User: The target is a DUF2750 domain-containing protein from Gammaproteobacteria, possibly just one domain: MKTDQPSDISDKKMEQNFKKNYQDFIENVLHTQKVWGLQCAEGWAVCESNDYKDKEVLLFWSDENKAKKLAIDEWADYQPMMIEIDVFIDSWLHGMDEDGIYVGVDWGTDLDGVEIEPVVLIDDLLDD

The starting design is a nanobody: QVQLQESGGGLVQPGGSLRLSCAASGTSSRPIEMGWYRQAPGKERELVASILLGRIIKYAESVEGRFTISRDNVKNTLYLQMNSLKPEDTAMYYCRDFDSNSWGQGTQVTVSS

Predicted starting complex, target first:
């Protein structure tokens, strides 16, 4: 496997983007104490996992504008919803962990990025 | 600063299977991106597979469909399930933490009849 091929360059950019988005989410949320989701009357913005069959990934953003960018196409009727960090940790992440739902943070319109166990994100948010 | 310890290597016949493990410890920060490399005698060390937390990034073409990388982020343990092993898979296998550029000591995998 060579790292200088065009596909390798694309893979490296993808890796940097995933890592940056995850780290920026943590930093921004700790600063603002707020998390954003996308909600409509019928539910929440959720995707199938990119790597694991039969796993769902529930999406959140560190900034209202980031979440709003995803309110397009099938999610056009969704609205950004602010969640305070304590509620995010105590209710959302713990509840998702009990349900076996993965969390994705600061994903863009390509619907790709880090997918992790909620308790791992809890640990990272509390271990500053 | 991260400490990486591989295990699970050994001698196996062609067509056999092995599961490698790599325990990561000794850091206050969770390694974000990790991977497996291998090096056969007289050859360059090559990437086998990499994973960024729970998102699989890459497999080497020579192992795709036969090897599976996975990770337990709670235990900070990296795995490599190796199936349908071939003699050309014989190598020292190394665990790497990309964030700190740390390497384990390696575990030998030998595939021969």
């Amino acid at each position: 496997m060579k790292t200088d091929q065009p596909s390798d360059i694309s893979d490296k950019k993808m890796e940097q983007n995933f890592k940056k988005n995850y780290q920026d989410f943590i930093e921004n949320v700790l600063h603002t104490q707020k998390v954003w989701g996308l909600q409509c009357a019928e539910g929440w913005a959720v995707c199938e996992s990119n790597d694991y069959k039969d796993k769902e990934v529930l999406l959140f953003w560190s900034d209202e504008n980031k979440a709003k960018k995803l309110a397009i196409d099938e999610w056009a009727d969704y609205q950004p919803m602010m969640i305070e960090i304590d509620v995010f940790i105590d209710s959302w992440l713990h509840g998702m962990d009990e349900d076996g739902i993965y969390v994705g943070v600061d994903w863009g319109t390509d619907l790709d990025g880090v997918e992790i166990e909620p308790v791992v994100l809890i640990d990272d948010l509390l271990d500053d | 600063q991260v400490q990486l310890q591989e295990s699970g290597g050994g001698l196996v016949q062609p067509g056999g299977s092995l599961r490698l493990s790599c325990a990561a410890s000794g850091t206050s920060s969770r390694p974000i991106e990790m991977g497996w490399y291998r090096q056969a005698p007289g050859k360059e060390r090559e990437l086998v597979a990499s994973i960024l937390l729970g998102r699989i990034i890459k497999y080497a073409e020579s192992v795709e469909g036969r090897f599976t990388i996975s990770r337990d982020n709670v235990k900070n343990t990296l795995y490599l399930q190796m199936n349908s092993l071939k003699p050309e898979d014989t190598a020292m296998y190394y665990c790497r933490d990309f964030d700190s550029n740390s390497w384990g000591q390696g575990t030998q995998v030998t595939v021969s009849s």

How does it sit?

Model: Numbering runs sequentially along each chain, not by an antibody scheme. CDR2 lays Leu52, Leu53 and Ile57 against the target's helix around Phe18 and the nearby Val114 and Ile116. The binder's Arg30, Arg55 and Lys58 pair with target aspartates, while its Glu33 and Asp99 share the target's Lys19. All structures and binding outcomes here are predicted, not measured.

User: What does D99L do in CDR3?

Model: It is predicted to weaken binding greatly. Asp99 forms a salt bridge with the target's Lys19, and with leucine no reliable pose emerges. That charge pair probably helps anchor the nanobody.

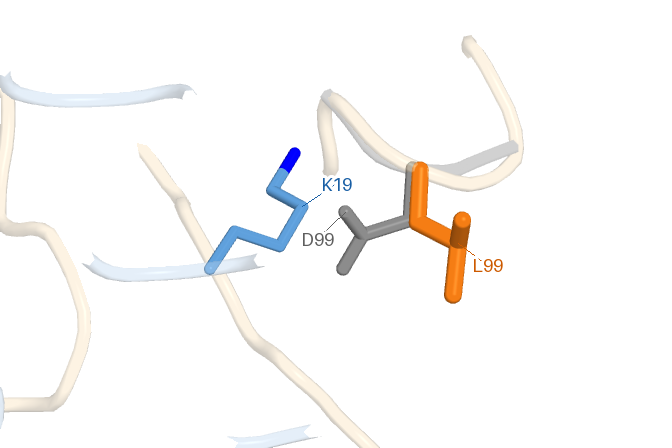
D99L overlaid on the earlier pose near target Lys19, with the old side chain gray, the new one orange and target residues blue. Throughout, dashed lines are the polar contacts of just the one model drawn; the text follows the consensus of the predictions, so the two can differ.

User: And L53H in CDR2?

Model: This design ranks far lower. Leu53 rests against the target's Tyr22, Val114 and Ile116, whereas the histidine version cannot be placed confidently. A polar ring seems ill suited to that greasy patch.

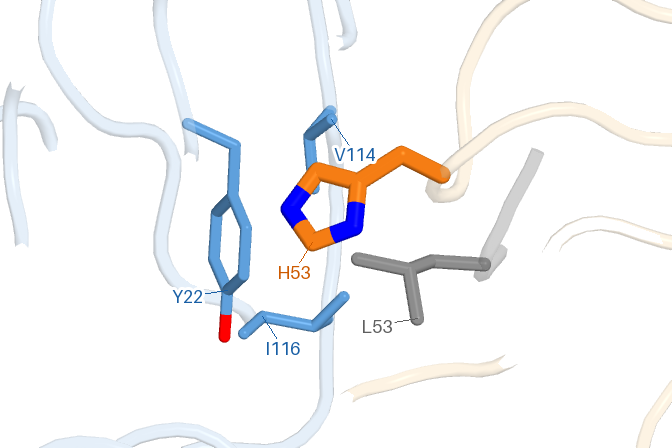
L53H overlaid on the earlier pose, with target Tyr22, Val114 and Ile116.

User: What about E33A in CDR1?

Model: The swap is predicted to be very damaging. Glu33 lies against the target's similarly charged Glu15 but also pairs with its Lys19. Alanine leaves the pose uncertain, suggesting that the salt bridge outweighs any repulsion.

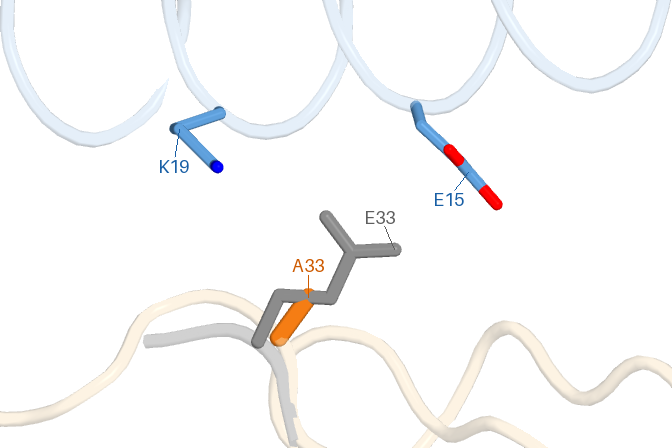
E33A overlaid on the earlier pose, with target Glu15 and Lys19.

User: How does L53V fare?

Model: It is a much poorer predicted binder, with no dependable pose. Valine is hydrophobic but shorter than leucine, and may not span the target's Tyr22, Val114 and Ile116.

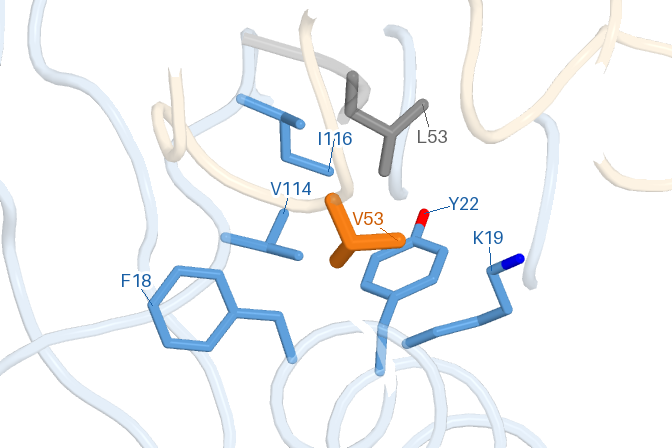
L53V overlaid on the earlier pose, with target residues including Tyr22, Val114 and Ile116.

User: What happens with R30Y in CDR1?

Model: It is expected to reduce affinity sharply. Arg30 leans on the target's Val120 and bridges to its Asp123 and Asp124. Tyrosine gives no convincing pose, probably because a neutral ring cannot replace those charge pairs.

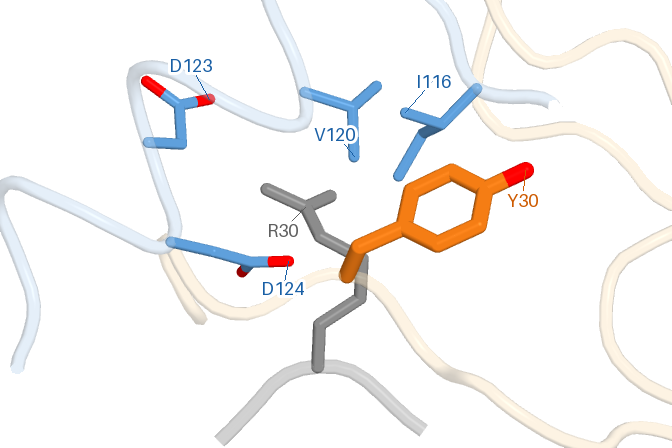
R30Y beside target Ile116, Val120, Asp123 and Asp124.

User: And R55P in CDR2?

Model: It ranks far below the running best, still the starting design. Arg55 touches the target's Phe18 and pairs with its Asp51 and Asp112. Proline removes the charge and constrains the backbone, and either could explain why no clear pose remains.

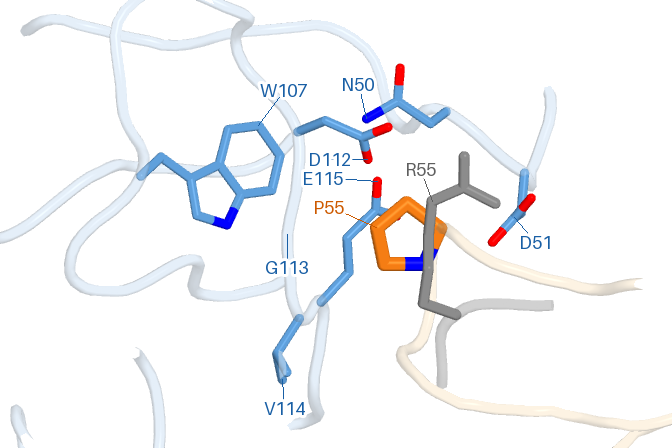
R55P overlaid on the earlier pose, with target residues including Asp51 and Asp112.

User: What does L52I do?

Model: It is predicted to strengthen binding and becomes the running best. Isoleucine keeps leucine's contacts with the target's Glu15, Phe18 and Lys19 and adds Val114, so its branching may fit better. The binder's Arg30 also settles against target Asp124, while its Glu33 stops packing against target Glu15.

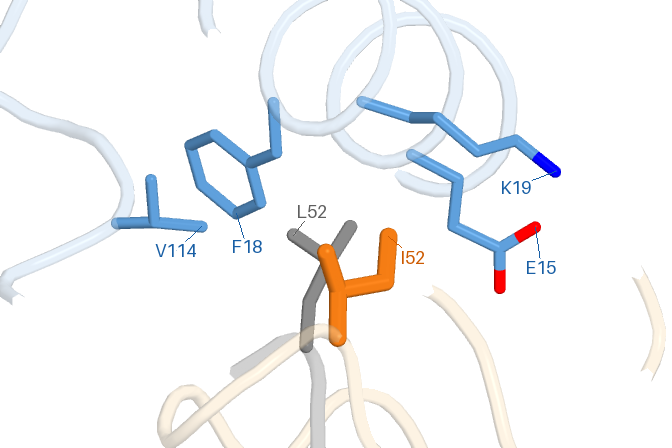
L52I among target Glu15, Phe18, Lys19 and Val114.

User: What about L53F on that background?

Model: This swap is expected to enhance affinity and is carried forward. Phenylalanine meets the same target residues as leucine, Tyr22, Val114 and Ile116, plausibly covering them more fully. With histidine and valine, this points to a need for both bulk and hydrophobicity. Among other changes, the binder's framework Asn73 gains a hydrogen bond to target Tyr52, while its Arg55 loses one to the backbone of target Gly113 and its Ile57 leaves target Glu15 and Phe18.

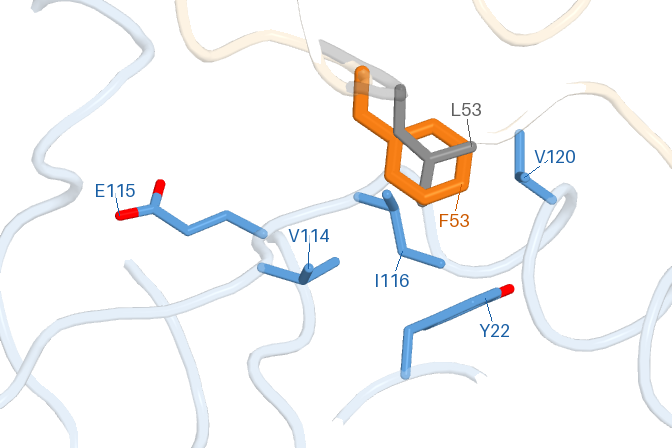
L53F with target residues including Tyr22, Val114 and Ile116.

User: How does K58E in CDR2 compare?

Model: It is a better predicted binder and takes over as the running best. Lys58 pairs with the target's Asp8, and glutamate pairs with its Lys12 instead. The binder's Glu33 also moves away from target Glu15 and hydrogen-bonds to target Gln16, while its Ile57 regains contact with Glu15. The benefit may come from the new pairing, the eased repulsion or both.

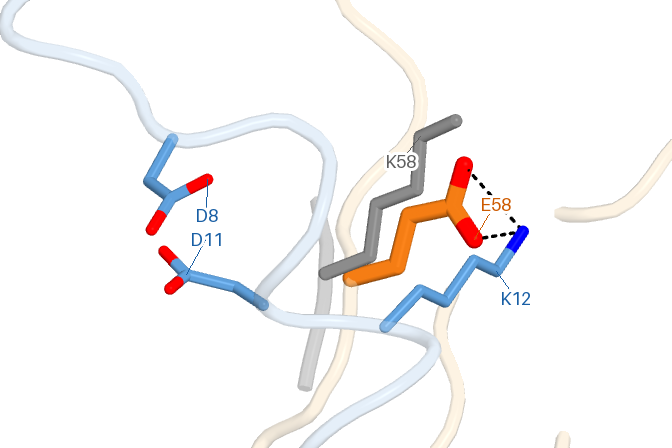
K58E near target Asp8, Asp11 and Lys12.

User: And I52T?

Model: It is predicted to weaken binding substantially. In the running best, Ile52 lies against the target's Glu15 and Lys19, but threonine only grazes Glu15. Although similarly branched, it is probably too small and polar to cover their side-chain carbons.

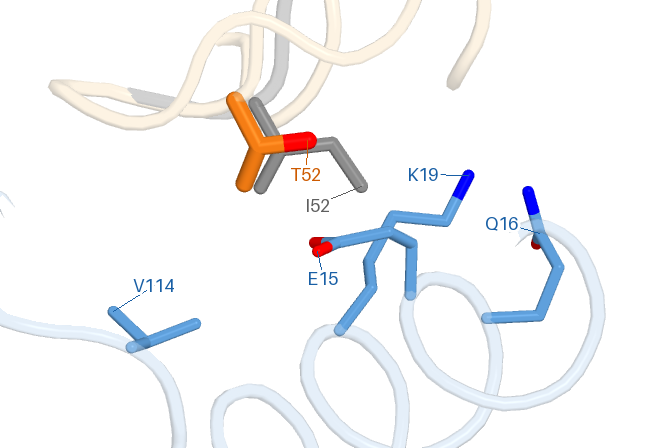
I52T with target Glu15, Gln16, Lys19 and Val114.

User: What does I57T do?

Model: The design ranks lower. Both side chains touch the target's Glu15, so the direct contact explains little. The binder's Ile52 does lose target Lys19, hinting that Ile57 supports neighbouring packing.

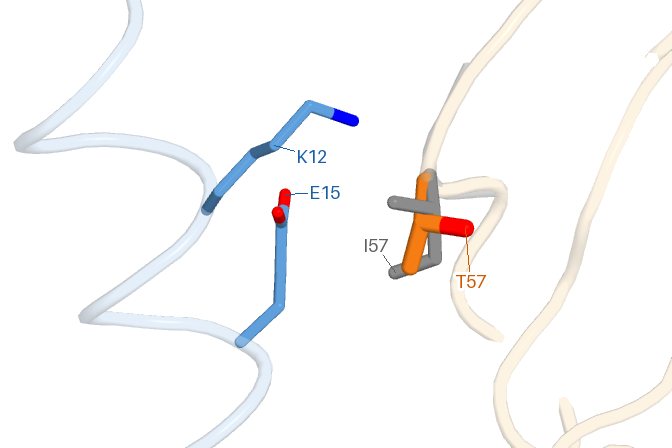
I57T near target Lys12 and Glu15.

User: And I57P?

Model: That is predicted to be severely damaging. Isoleucine's contact with target Glu15 gives way to an unresolved pose. Proline may distort the backbone as well as removing nonpolar bulk.

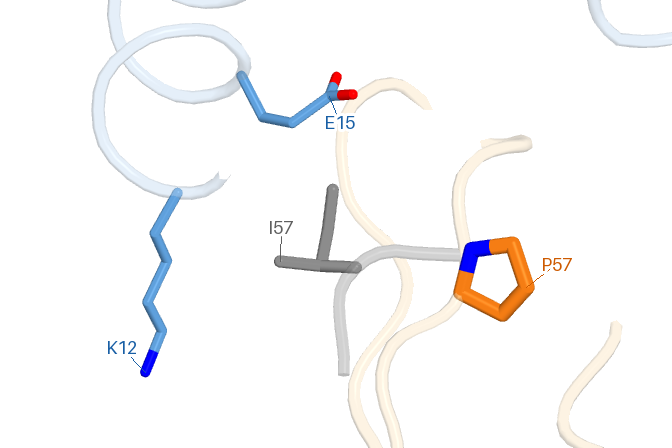
I57P overlaid on the earlier pose, with target Lys12 and Glu15.

User: What about G54S in CDR2?

Model: It is expected to reduce affinity. Gly54 hydrogen-bonds through its backbone to the target's Tyr52. Serine also bonds to that tyrosine and packs against it, but the binder's Ile52 loses target Lys19. Even a small side chain may nudge the loop out of place.

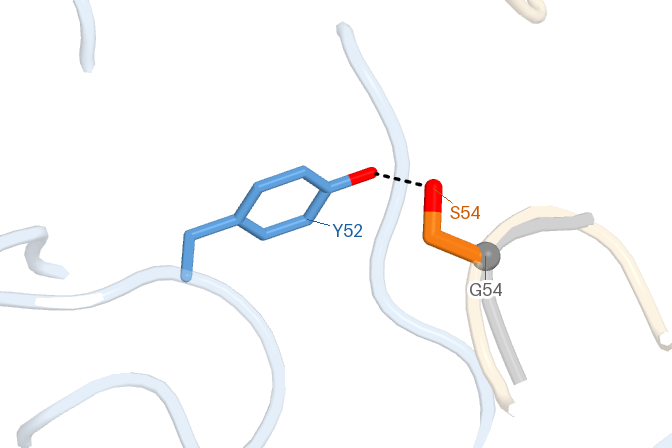
G54S beside target Tyr52.

User: How does I52Y fare?

Model: It ranks far lower. Isoleucine fits against the target's Glu15 and Lys19, while tyrosine yields no trustworthy pose. Taken with threonine, this suggests a snug site for a medium-sized aliphatic side chain.

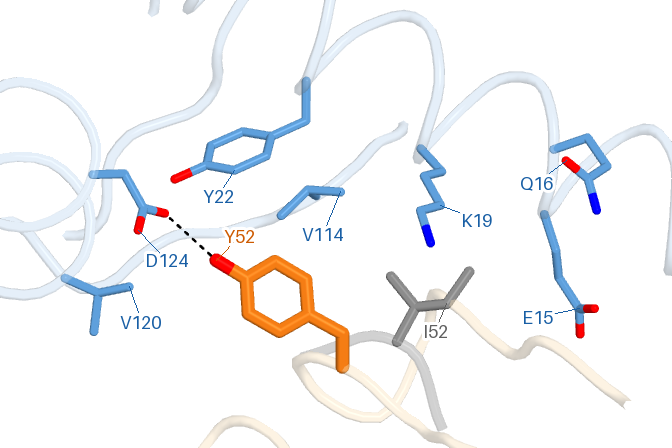
I52Y with target residues including Glu15, Lys19 and Val114.

User: What happens with R55S?

Model: It is a far poorer predicted binder. In the running best, Arg55 bridges to the target's Glu15, Asp51 and Asp112. Serine offers only a hydrogen bond to Asp51 and packing against target Asp51 and Tyr52. The pose shifts, and the binder's Ile52, Ile57 and Asn73 each lose a contact. Since serine lacks proline's constraint, the missing charge and reach are the likely common cause.

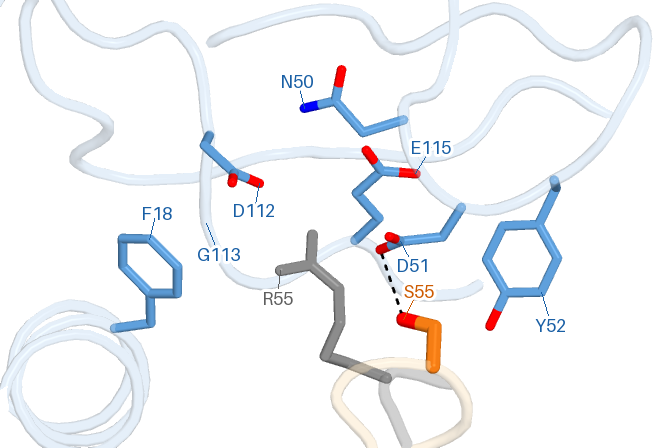
R55S with target residues including Asp51, Tyr52 and Asp112.

User: And S28Y in CDR1?

Model: The swap is predicted to weaken binding. Ser28 just brushes the target's Asp127, and tyrosine finds no lasting partner. Such marginal contacts do not explain the drop.

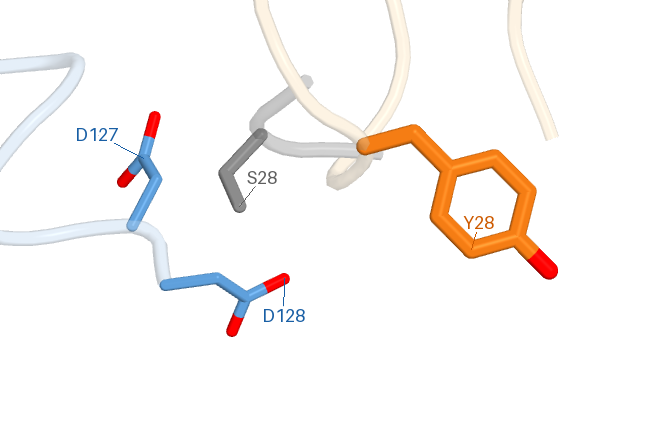
S28Y near target Asp127 and Asp128.

User: What does I32D do in CDR1?

Model: It is expected to reduce affinity greatly. Ile32 nestles against the target's Lys19, Tyr22 and Gln23, and aspartate leaves no credible pose. Despite the nearby lysine, this spot appears to need nonpolar packing.

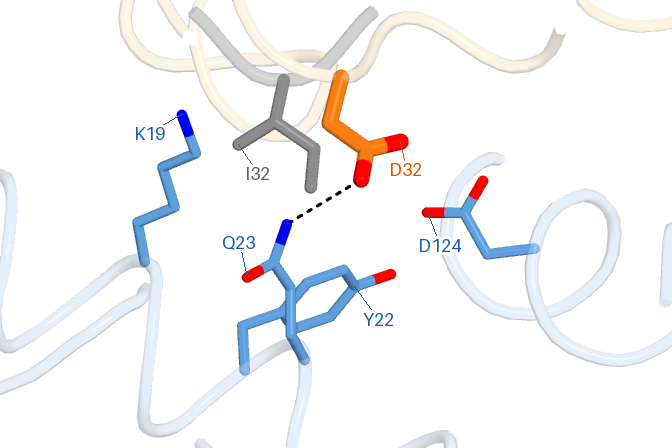
I32D with target Lys19, Tyr22, Gln23 and Asp124.

User: Which design is best overall?

Model: The one combining L52I, L53F and K58E. It ranks far higher than the start, though its predicted interface is only moderately confident.

Its sequence is: QVQLQESGGGLVQPGGSLRLSCAASGTSSRPIEMGWYRQAPGKERELVASIIFGRIIEYAESVEGRFTISRDNVKNTLYLQMNSLKPEDTAMYYCRDFDSNSWGQGTQVTVSS

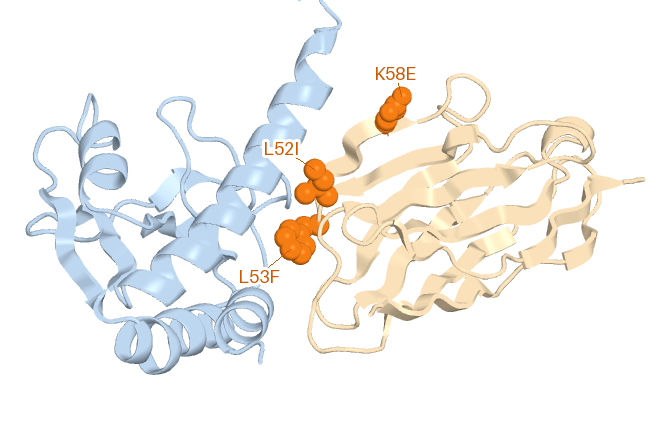
The whole final complex, with the target pale blue, the binder pale orange and side chains that differ from the start as orange spheres.

User: What does this target want from a binder?

Model: The predictions favor a hydrophobic centre surrounded by matched charges. The binder's Phe53 supplies a large nonpolar ring for the target's Tyr22, Val114 and Ile116. Isoleucines at binder positions 32, 52 and 57 cover the target helix from Glu15 to Gln23, and Gly54 sits by the target's Tyr52 loop.

Around that centre, they favor arginine at binder position 30 for target Asp123 and Asp124, and at 55 for target Glu15, Asp51 and Asp112. Acidic residues suit binder positions 33 and 99, facing target Lys19, and 58, facing target Lys12.

They disfavor neutralizing binder positions 30, 33, 55 or 99, putting small or polar residues in the hydrophobic centre, and introducing proline at 55 or 57. Extra bulk is also disfavored as tyrosine at 28 or 52, or even serine at 54.